The target is a MazG family protein: MGTMDKIIKLSMENEKSLEQIALKMSEEVGEVSQALLSHLKASGSEYKKLGAEDVIEECVDVMIVAYSLIFKLGGNNSDIHRLTREKVDKWEEKVRG

The starting antibody Fv, with heavy (HC) and light (LC) chains each numbered sequentially: VH: EVQLQQSGAELVKPGSSVKISCKTSGDGFTRSHINWVKQSHGKSLEWIGNIFPLMDVTRYNQKFKGKATLTVDKSSSTAYIQLNSLTSEDSAVYYCARSDYPVSEDGISGFEYWGQGTTLTVSS VL: DIVMTQSPASLSASVGDTVTITCRASEFIRNAVTWYQQKQGGSPQLLVYAASNLADAVPSRFSGSGSGTQFSLKINRLQPEDFGTYYCQHVSGLLSAFGGGTKLEIK

Predicted complex (target, then binder):
């Protein structure tokens, strides 16, 4: 069983409501911000990079919760790929003018 | 074994409403999409919409918004489509079809199970 | 909206022939294509999902291919039981669209 299949299965077994998942996502985004602010305030410890890895880990938590919300709403990987391509194409259009 | 049993044929007058049922057997009703498909005589299949019973989420083809309403009764594992303000253009065979939520990283499973179809005839 | 353009609309072939049916998506859909067979008087039956995976109990003479916007269903060594109508479909959790169908007549 691959990692994405496991996320799908766990999302479908999870008893959380859509509102609870959305609140969890907000919490995880807050933890990204908290980790990044802590990392920047720790700049006086230039020999350490623990804050950067912590920020990356919190971003992964955001991604997992976002996937769970998408799957609970009845979306799937085909929806994710299609919408991601559409959004990235629009972003490219803006950058190039 | 998953089986979808639809309600019987309907003959109705223009302007009325009809409700077609789709009872599924087997496990997994709440974790699957229940899709509805229209097939007019001699024409292609048209996707009407789906319902995801786990979270009671519905999606509609824009063409059928206001025409169709999709509901479920989880306790009886039964999905319903209600068609309103019927005209002769609504005469067709209506199918329910079940798509289990995919477990592969490709995320696509198709409509594995189909009901037998319900013929709707709208005539004056 | 995603439009699936299927061709040909009809096809006549002999038992033993190899035929190919094509389907073009109006947008990039990666591999989100399914194929169905519908025999006269019956419900559609799943043949291929995710562009190239055969559904259970489907004979290996059927194969699907394609990615992005161009997709094909190939039937090798046509049998009498293969006549009917074939449909491609883009399917996702949020939307679906069928192609116009291909009526396959066996001569």
């Amino acid at each position: 069983m691959g990692t994405m299949d496991k996320i799908i299965k766990l999302s479908m077994e999870n008893e959380k409501s859509l509102e609870q998942i959305a609140l969890k996502m907000s919490e995880e985004v807050g933890e990204v911000s908290q980790a990044l602010l802590s990392h920047l305030k720790a700049s006086g410890s230039e020999y350490k990079k623990l804050g950067a890895e912590d920020v990356i880990e919190e971003c992964v938590d955001v991604m997992i919760v976002a996937y769970s919300l998408i799957f609970k709403l009845g979306g799937n990987n085909s929806d994710i790929h299609r919408l991601t391509r559409e959004k990235v194409d629009k972003w490219e259009e803006k950058v190039r003018g | 074994e998953v089986q979808l049993q639809q309600s019987g044929a309907e003959l109705v007058k223009p302007g009325s409403s009809v409700k077609i049922s789709c009872k599924t057997s087997g496990d997994g009703f709440t974790r699957s999409h229940i899709n509805w498909v229209k097939q007019s005589h001699g024409k292609s299949l048209e996707w009407i919409g789906n319902i995801f019973p786990l979270m009671d989420v519905t999606r509609y083809n824009q063409k059928f918004k206001g025409k169709a309403t999709l509901t479920v009764d989880k306790s009886s594992s039964t999905a319903y489509i209600q068609l309103n303000s019927l005209t002769s253009e609504d005469s067709a065979v209506y199918y329910c079809a079940r798509s289990d939520y995919p477990v592969s990283e490709d995320g696509i499973s198709g409509f594995e199970y189909w009901g037998q179809g319900t013929t709707l005839t709208v005539s004056s | 909206d995603i439009v699936m353009t299927q061709s040909p609309a009809s096809l006549s072939a002999s038992v033993g022939d190899t035929v190919t049916i094509t389907c073009r998506a109006s947008e990039f859909i990666r591999n989100a294509v399914t194929w169905y067979q519908q025999k006269q008087g019956g419900s559609p039956q799943l043949l291929v999902y995710a562009a190239s995976n055969l559904a259970d109990a489907v004979p290996s003479r059927f194969s699907g291919s394609g990615s992005g916007t161009q997709f094909s269903l190939k039937i090798n060594r046509l049998q009498p039981e293969d006549f009917g109508t074939y449909y491609c479909q883009h399917v996702s959790g949020l939307l679906s669209a069928f192609g116009g169908g291909t009526k396959l007549e066996i001569k």

Structures and binding effects here are a model's informed guesses, not measurements.

## Mutant 1

HC Y101K with LC G93Y, versus the starting design as parent: predicted worse. The edits trade an aromatic ring for a charge in CDR-H3 and add bulk to CDR-L3. Neither design docks reliably, so contacts cannot explain the result.

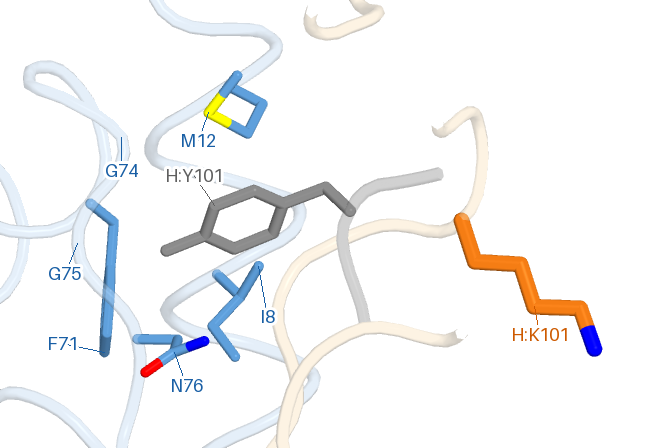
HC Y101K, old side chain gray and new orange, with target residues including I8, M12 and F71 in blue. These views use one predicted model apiece and draw its polar contacts as dashes; the text follows the consensus of the predictions, so the two can differ.

## Mutant 2

Carrying HC E105V and LC G93V, the Fv is predicted to bind more weakly than the parent. Valines replace a CDR-H3 acid and the flexible CDR-L3 glycine. The binding geometry remains unresolved, and so does the cause.

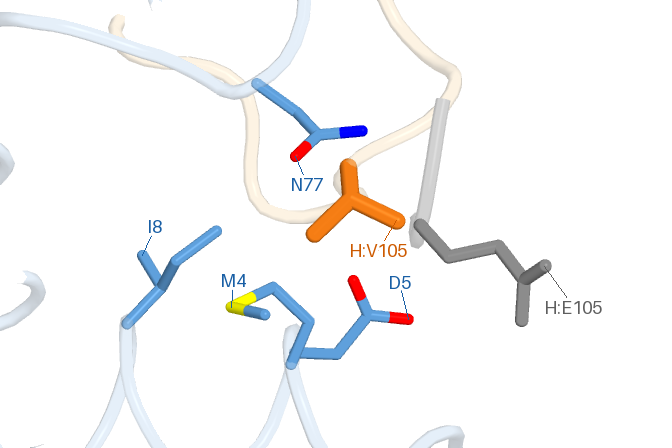
HC E105V with target M4, D5, I8 and N77.

## Mutant 3

Logged HC F52Y and HC Y101S. Predicted affinity: worsened. CDR-H2 gains a hydroxyl and CDR-H3 loses a ring, but there is no dependable interface in which to read either edit.

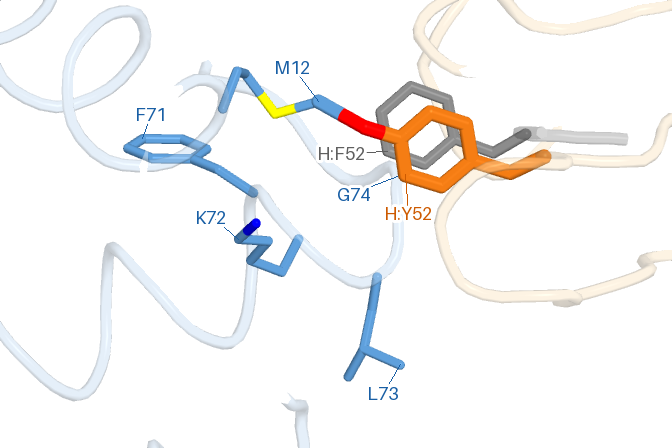
HC F52Y with target M12 and F71 through G74.

## Mutant 4

LC G93R is classed as affinity-reducing in the prediction. This edit stands alone, so the penalty belongs to it. Arginine may be too bulky or may restrict the loop's backbone, though the uncertain placement leaves both ideas untested.

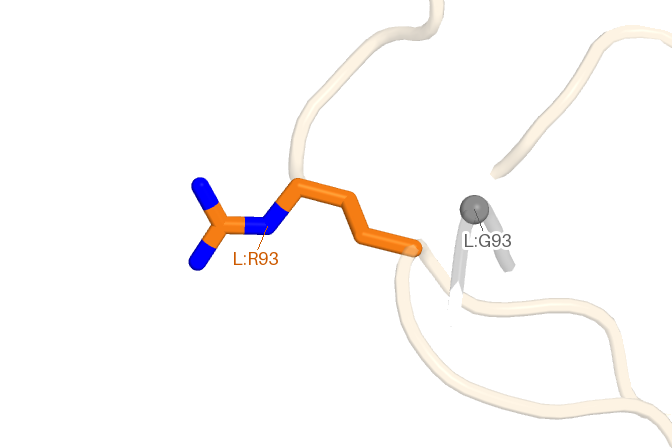
LC G93R, the parent laid onto the new pose, with no target residue near enough to draw.

## Mutant 5

For the LC G93N mutant, computed affinity falls relative to the parent. Again no contacts can be trusted. Since a smaller, neutral side chain also hurts, the loop may prefer glycine itself.

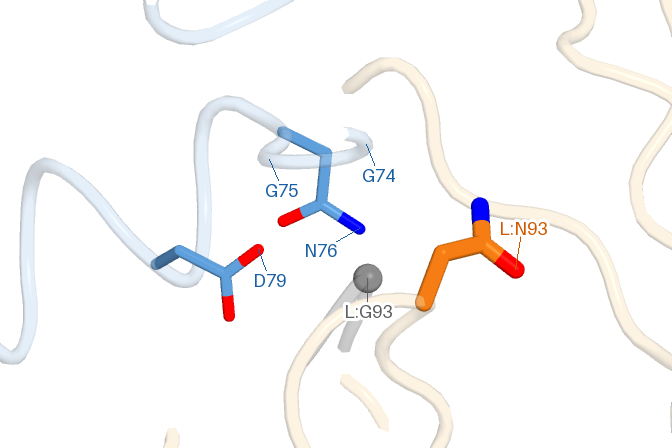
LC G93N with target G74, G75, N76 and D79.

## Mutant 6

With HC F52Y and HC Y101M, the modelled grip on the target loosens. Hydrophobic methionine at HC 101, like serine earlier, gives no gain alongside HC F52Y. Without a settled pose, the reason is unclear.

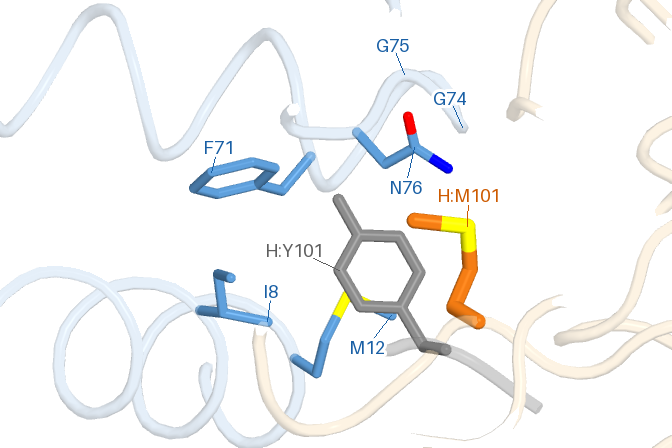
HC Y101M with target I8, M12, F71 and G74 through N76.

## Mutant 7

LC A32D versus the parent: predicted better. The complex now takes a credible pose, in which the new CDR-L1 aspartate rests against target S78 and hydrogen-bonds to it. Alanine's methyl group cannot make such a bond, so the carboxylate plausibly helps position the light chain. This mutant becomes the parent.

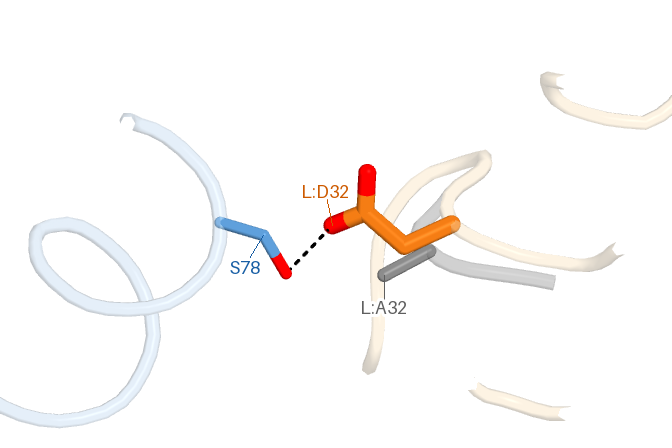
LC A32D with target S78.

## Mutant 8

Carrying LC R30T and LC S92R, the Fv is expected to bind far more weakly than the parent. In the parent, LC R30 lies against target H81, and LC S92 in CDR-L3 hydrogen-bonds to target D79. The mutant no longer docks reliably. Lost reach at LC 30 or crowding at LC 92 could be responsible.

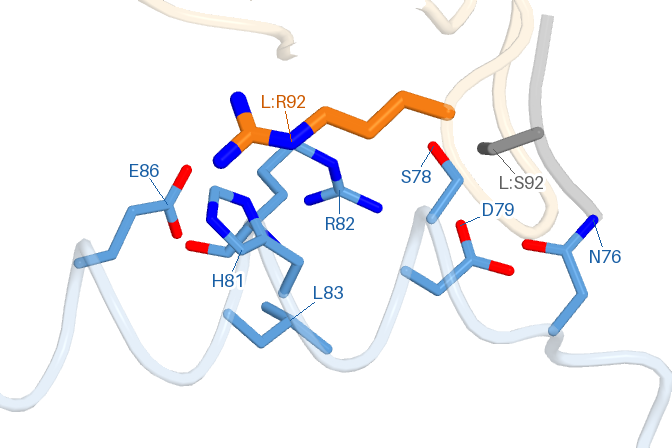
LC S92R laid onto the parent's pose, near target S78, D79, H81 and R82.

## Mutant 9

Logged HC R59E and LC G93R. Predicted affinity: greatly worsened. HC R59 in CDR-H2 has no lasting target contact in the parent, whereas the LC G93 backbone hydrogen-bonds to target D79. The mutant's placement is uncertain. LC G93R is suspect because it hurts alone in mutant 4, but the HC charge reversal may contribute.

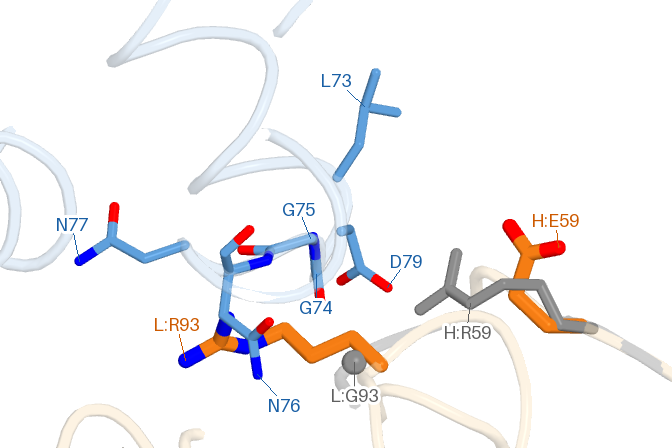
LC G93R and HC R59E laid onto the parent's pose, near target L73 through N77 and D79.

## Mutant 10

HC F52Y with LC F28L is classed as affinity-reducing by the model. HC F52 nestles against target M12, K72, L73 and G74, while tyrosine keeps only M12. LC F28 in CDR-L1 leans on target R85, and leucine instead bonds to it through the backbone.

Elsewhere, HC H33 loses its hydrogen bond to the target G74 backbone, and LC D32 its close fit with target S78. Every mutant with HC F52Y so far fares worse, suggesting the hydroxyl fits poorly, though none isolates it.

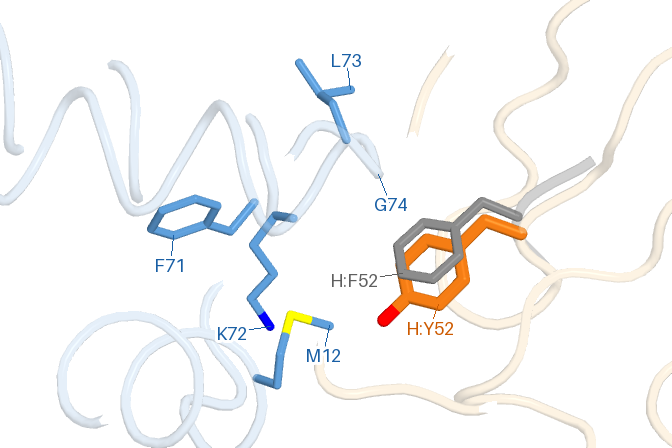
HC F52Y with target M12 and F71 through G74.

## Mutant 11

For the HC Y101F and HC V103M mutant, predicted affinity rises sharply over the parent. HC F101 gives up tyrosine's hydrogen bond to the target G75 backbone, keeps contact with target I8, M12, F71, G74 and G75, and adds N76. HC V103 only grazes target D5, whereas the longer methionine lies along target I8 and K9. In CDR-H2, HC M55 gains target S17 and HC V57 gains target L73.

Better coverage of a largely nonpolar patch is a likely explanation, but the credit cannot be divided. Both edits carry forward.

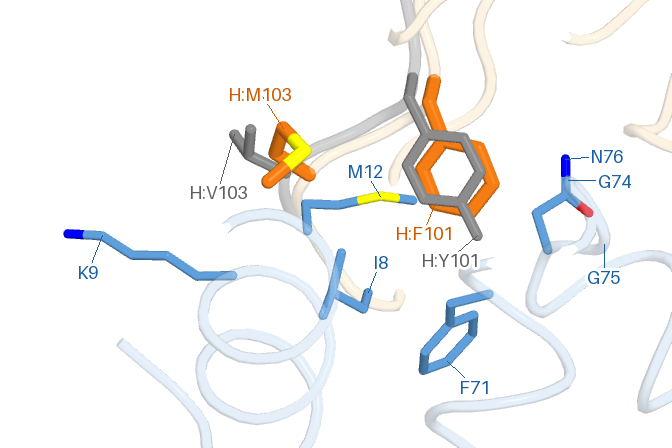
HC Y101F and HC V103M with target residues including I8, K9, M12 and F71.

## Mutant 12

With HC E105Y and LC V91G, the modelled grip tightens. HC E105 touches target M4 but holds a negative charge near target D5. Tyrosine removes that charge, keeps the M4 contact and its own backbone bond to D5, and spreads over target I8, F71 and N77, hydrogen-bonding to the last. LC V91 only skims target S78, and glycine makes no stable contact.

LC R30 gains a hydrogen bond to target N77. Bonds from HC R31 to the target M12 backbone and from LC S92 to target D79 disappear, as does HC P102's contact with target N76. The contacts point toward the tyrosine, but it is not tested alone. Both edits enter the parent.

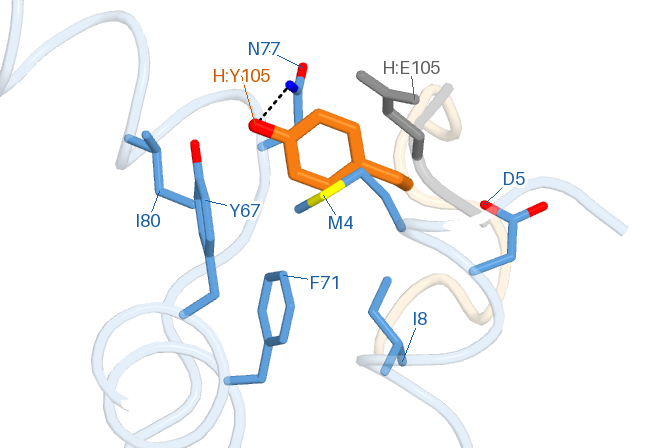
HC E105Y with target residues including M4, D5, I8, F71 and N77.

## Mutant 13

HC Y105L with LC D32H, versus the parent: predicted worse. Leucine still touches target M4 and N77, and its backbone bonds to target D5 and N77, but it misses I8 and F71. LC H32 preserves aspartate's contacts with target S78.

LC S92 and LC G93 gain bonds to target D79, while LC I2 leaves target R82 and LC R30 loses its bond to target N77. Leucine's shorter reach may account for the decline.

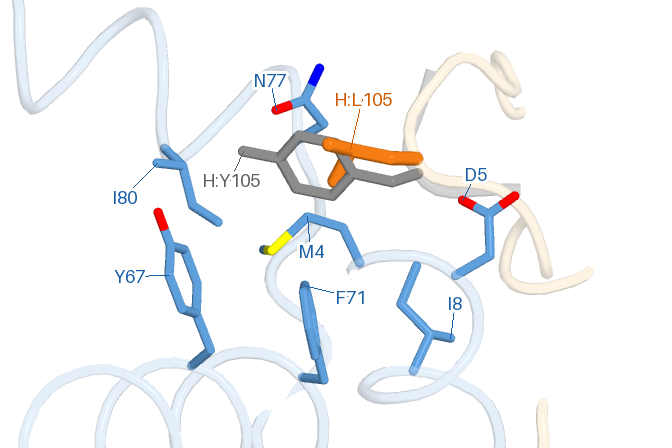
HC Y105L with target residues including M4, I8, F71 and N77.

## Mutant 14

Carrying LC R30K and LC L95F, the Fv is predicted to bind about as well as the parent. Lysine stays against target H81 but lacks arginine's bond to target N77. LC L95 in CDR-L3 sits against target R82, whereas phenylalanine only brushes target D79 and R82. A new contact between LC L94 and target G74 may offset these losses. The parent is kept.

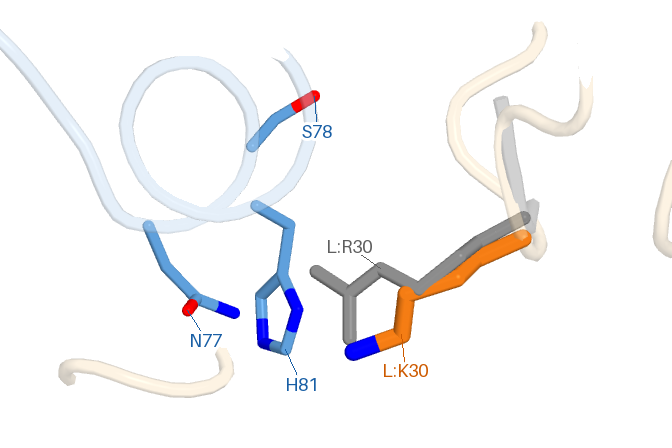
LC R30K with target N77, S78 and H81.

## Mutant 15

Logged HC Y105Q and LC R30T. Computed affinity: worsened. Glutamine retains only the backbone bond to target D5. Threonine loses arginine's bond to target N77 and scarcely reaches target S78 and H81, while HC M103 shifts from target K9 to M12. Both edits shed contact, so either could be costly.

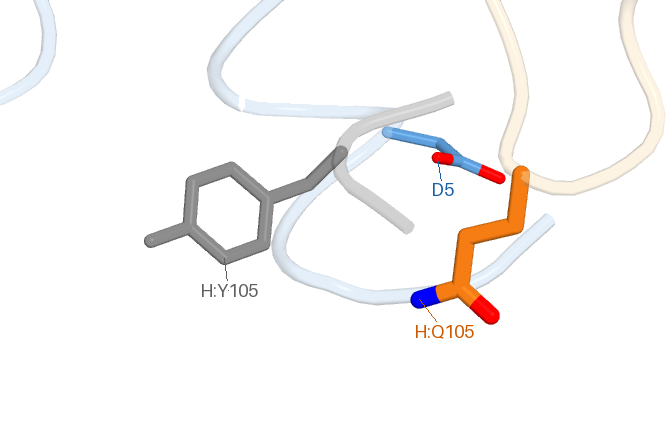
HC Y105Q with target D5, the parent laid onto the new pose.

## Mutant 16

HC S104A with HC Y105H is classed as affinity-reducing in the prediction. HC 104 is marginal either way, with serine grazing target D5 and I8 and alanine only D5. Histidine loses tyrosine's broad contact and merely skims target D5.

HC D106 gains backbone bonds to target D5 and N77 but brings its negative charge near D5. HC M55 loses target S17, HC F101 loses target F71, and LC R30 loses its bond to target N77. A smaller, more polar ring seems a poor substitute for tyrosine.

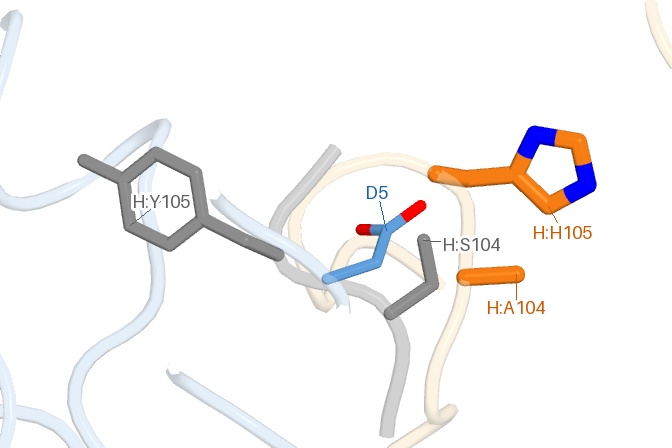
HC Y105H and HC S104A with target D5, the parent laid onto the new pose.

## Final design

Mutant 12 is the best overall, predicted to bind far better than the start, with moderate confidence in its interface. It carries HC Y101F, HC V103M, HC E105Y, LC A32D and LC V91G: VH: EVQLQQSGAELVKPGSSVKISCKTSGDGFTRSHINWVKQSHGKSLEWIGNIFPLMDVTRYNQKFKGKATLTVDKSSSTAYIQLNSLTSEDSAVYYCARSDFPMSYDGISGFEYWGQGTTLTVSS VL: DIVMTQSPASLSASVGDTVTITCRASEFIRNDVTWYQQKQGGSPQLLVYAASNLADAVPSRFSGSGSGTQFSLKINRLQPEDFGTYYCQHGSGLLSAFGGGTKLEIK

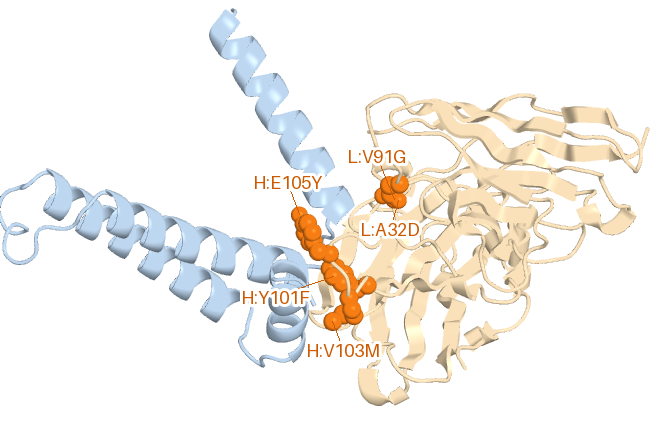
The final complex, target pale blue and binder pale orange, with side chains that differ from the start as orange spheres.

## What the target wants

The predictions favor large, mostly nonpolar CDR-H3 side chains over target M4, I8, K9, M12 and F71: phenylalanine at HC 101, methionine at HC 103 and tyrosine at HC 105, which also bonds to target N77. Hydrophobic HC F52, M55 and V57 cover the surface around target K72 and L73, and HC H33 bonds to the target G74 backbone.

On the light chain, they favor a hydrogen-bonding partner for target S78 at LC 32, where aspartate is the only gain shown by a lone edit, and a long basic residue at LC 30 against target H81. Leucines at LC 94 and 95 meet target D79 and R82.

They disfavor replacing LC G93. On the weaker evidence of paired edits, they also disfavor tyrosine at HC 52, threonine at LC 30, arginine at LC 92, and a smaller or acidic residue at HC 105 beside target D5.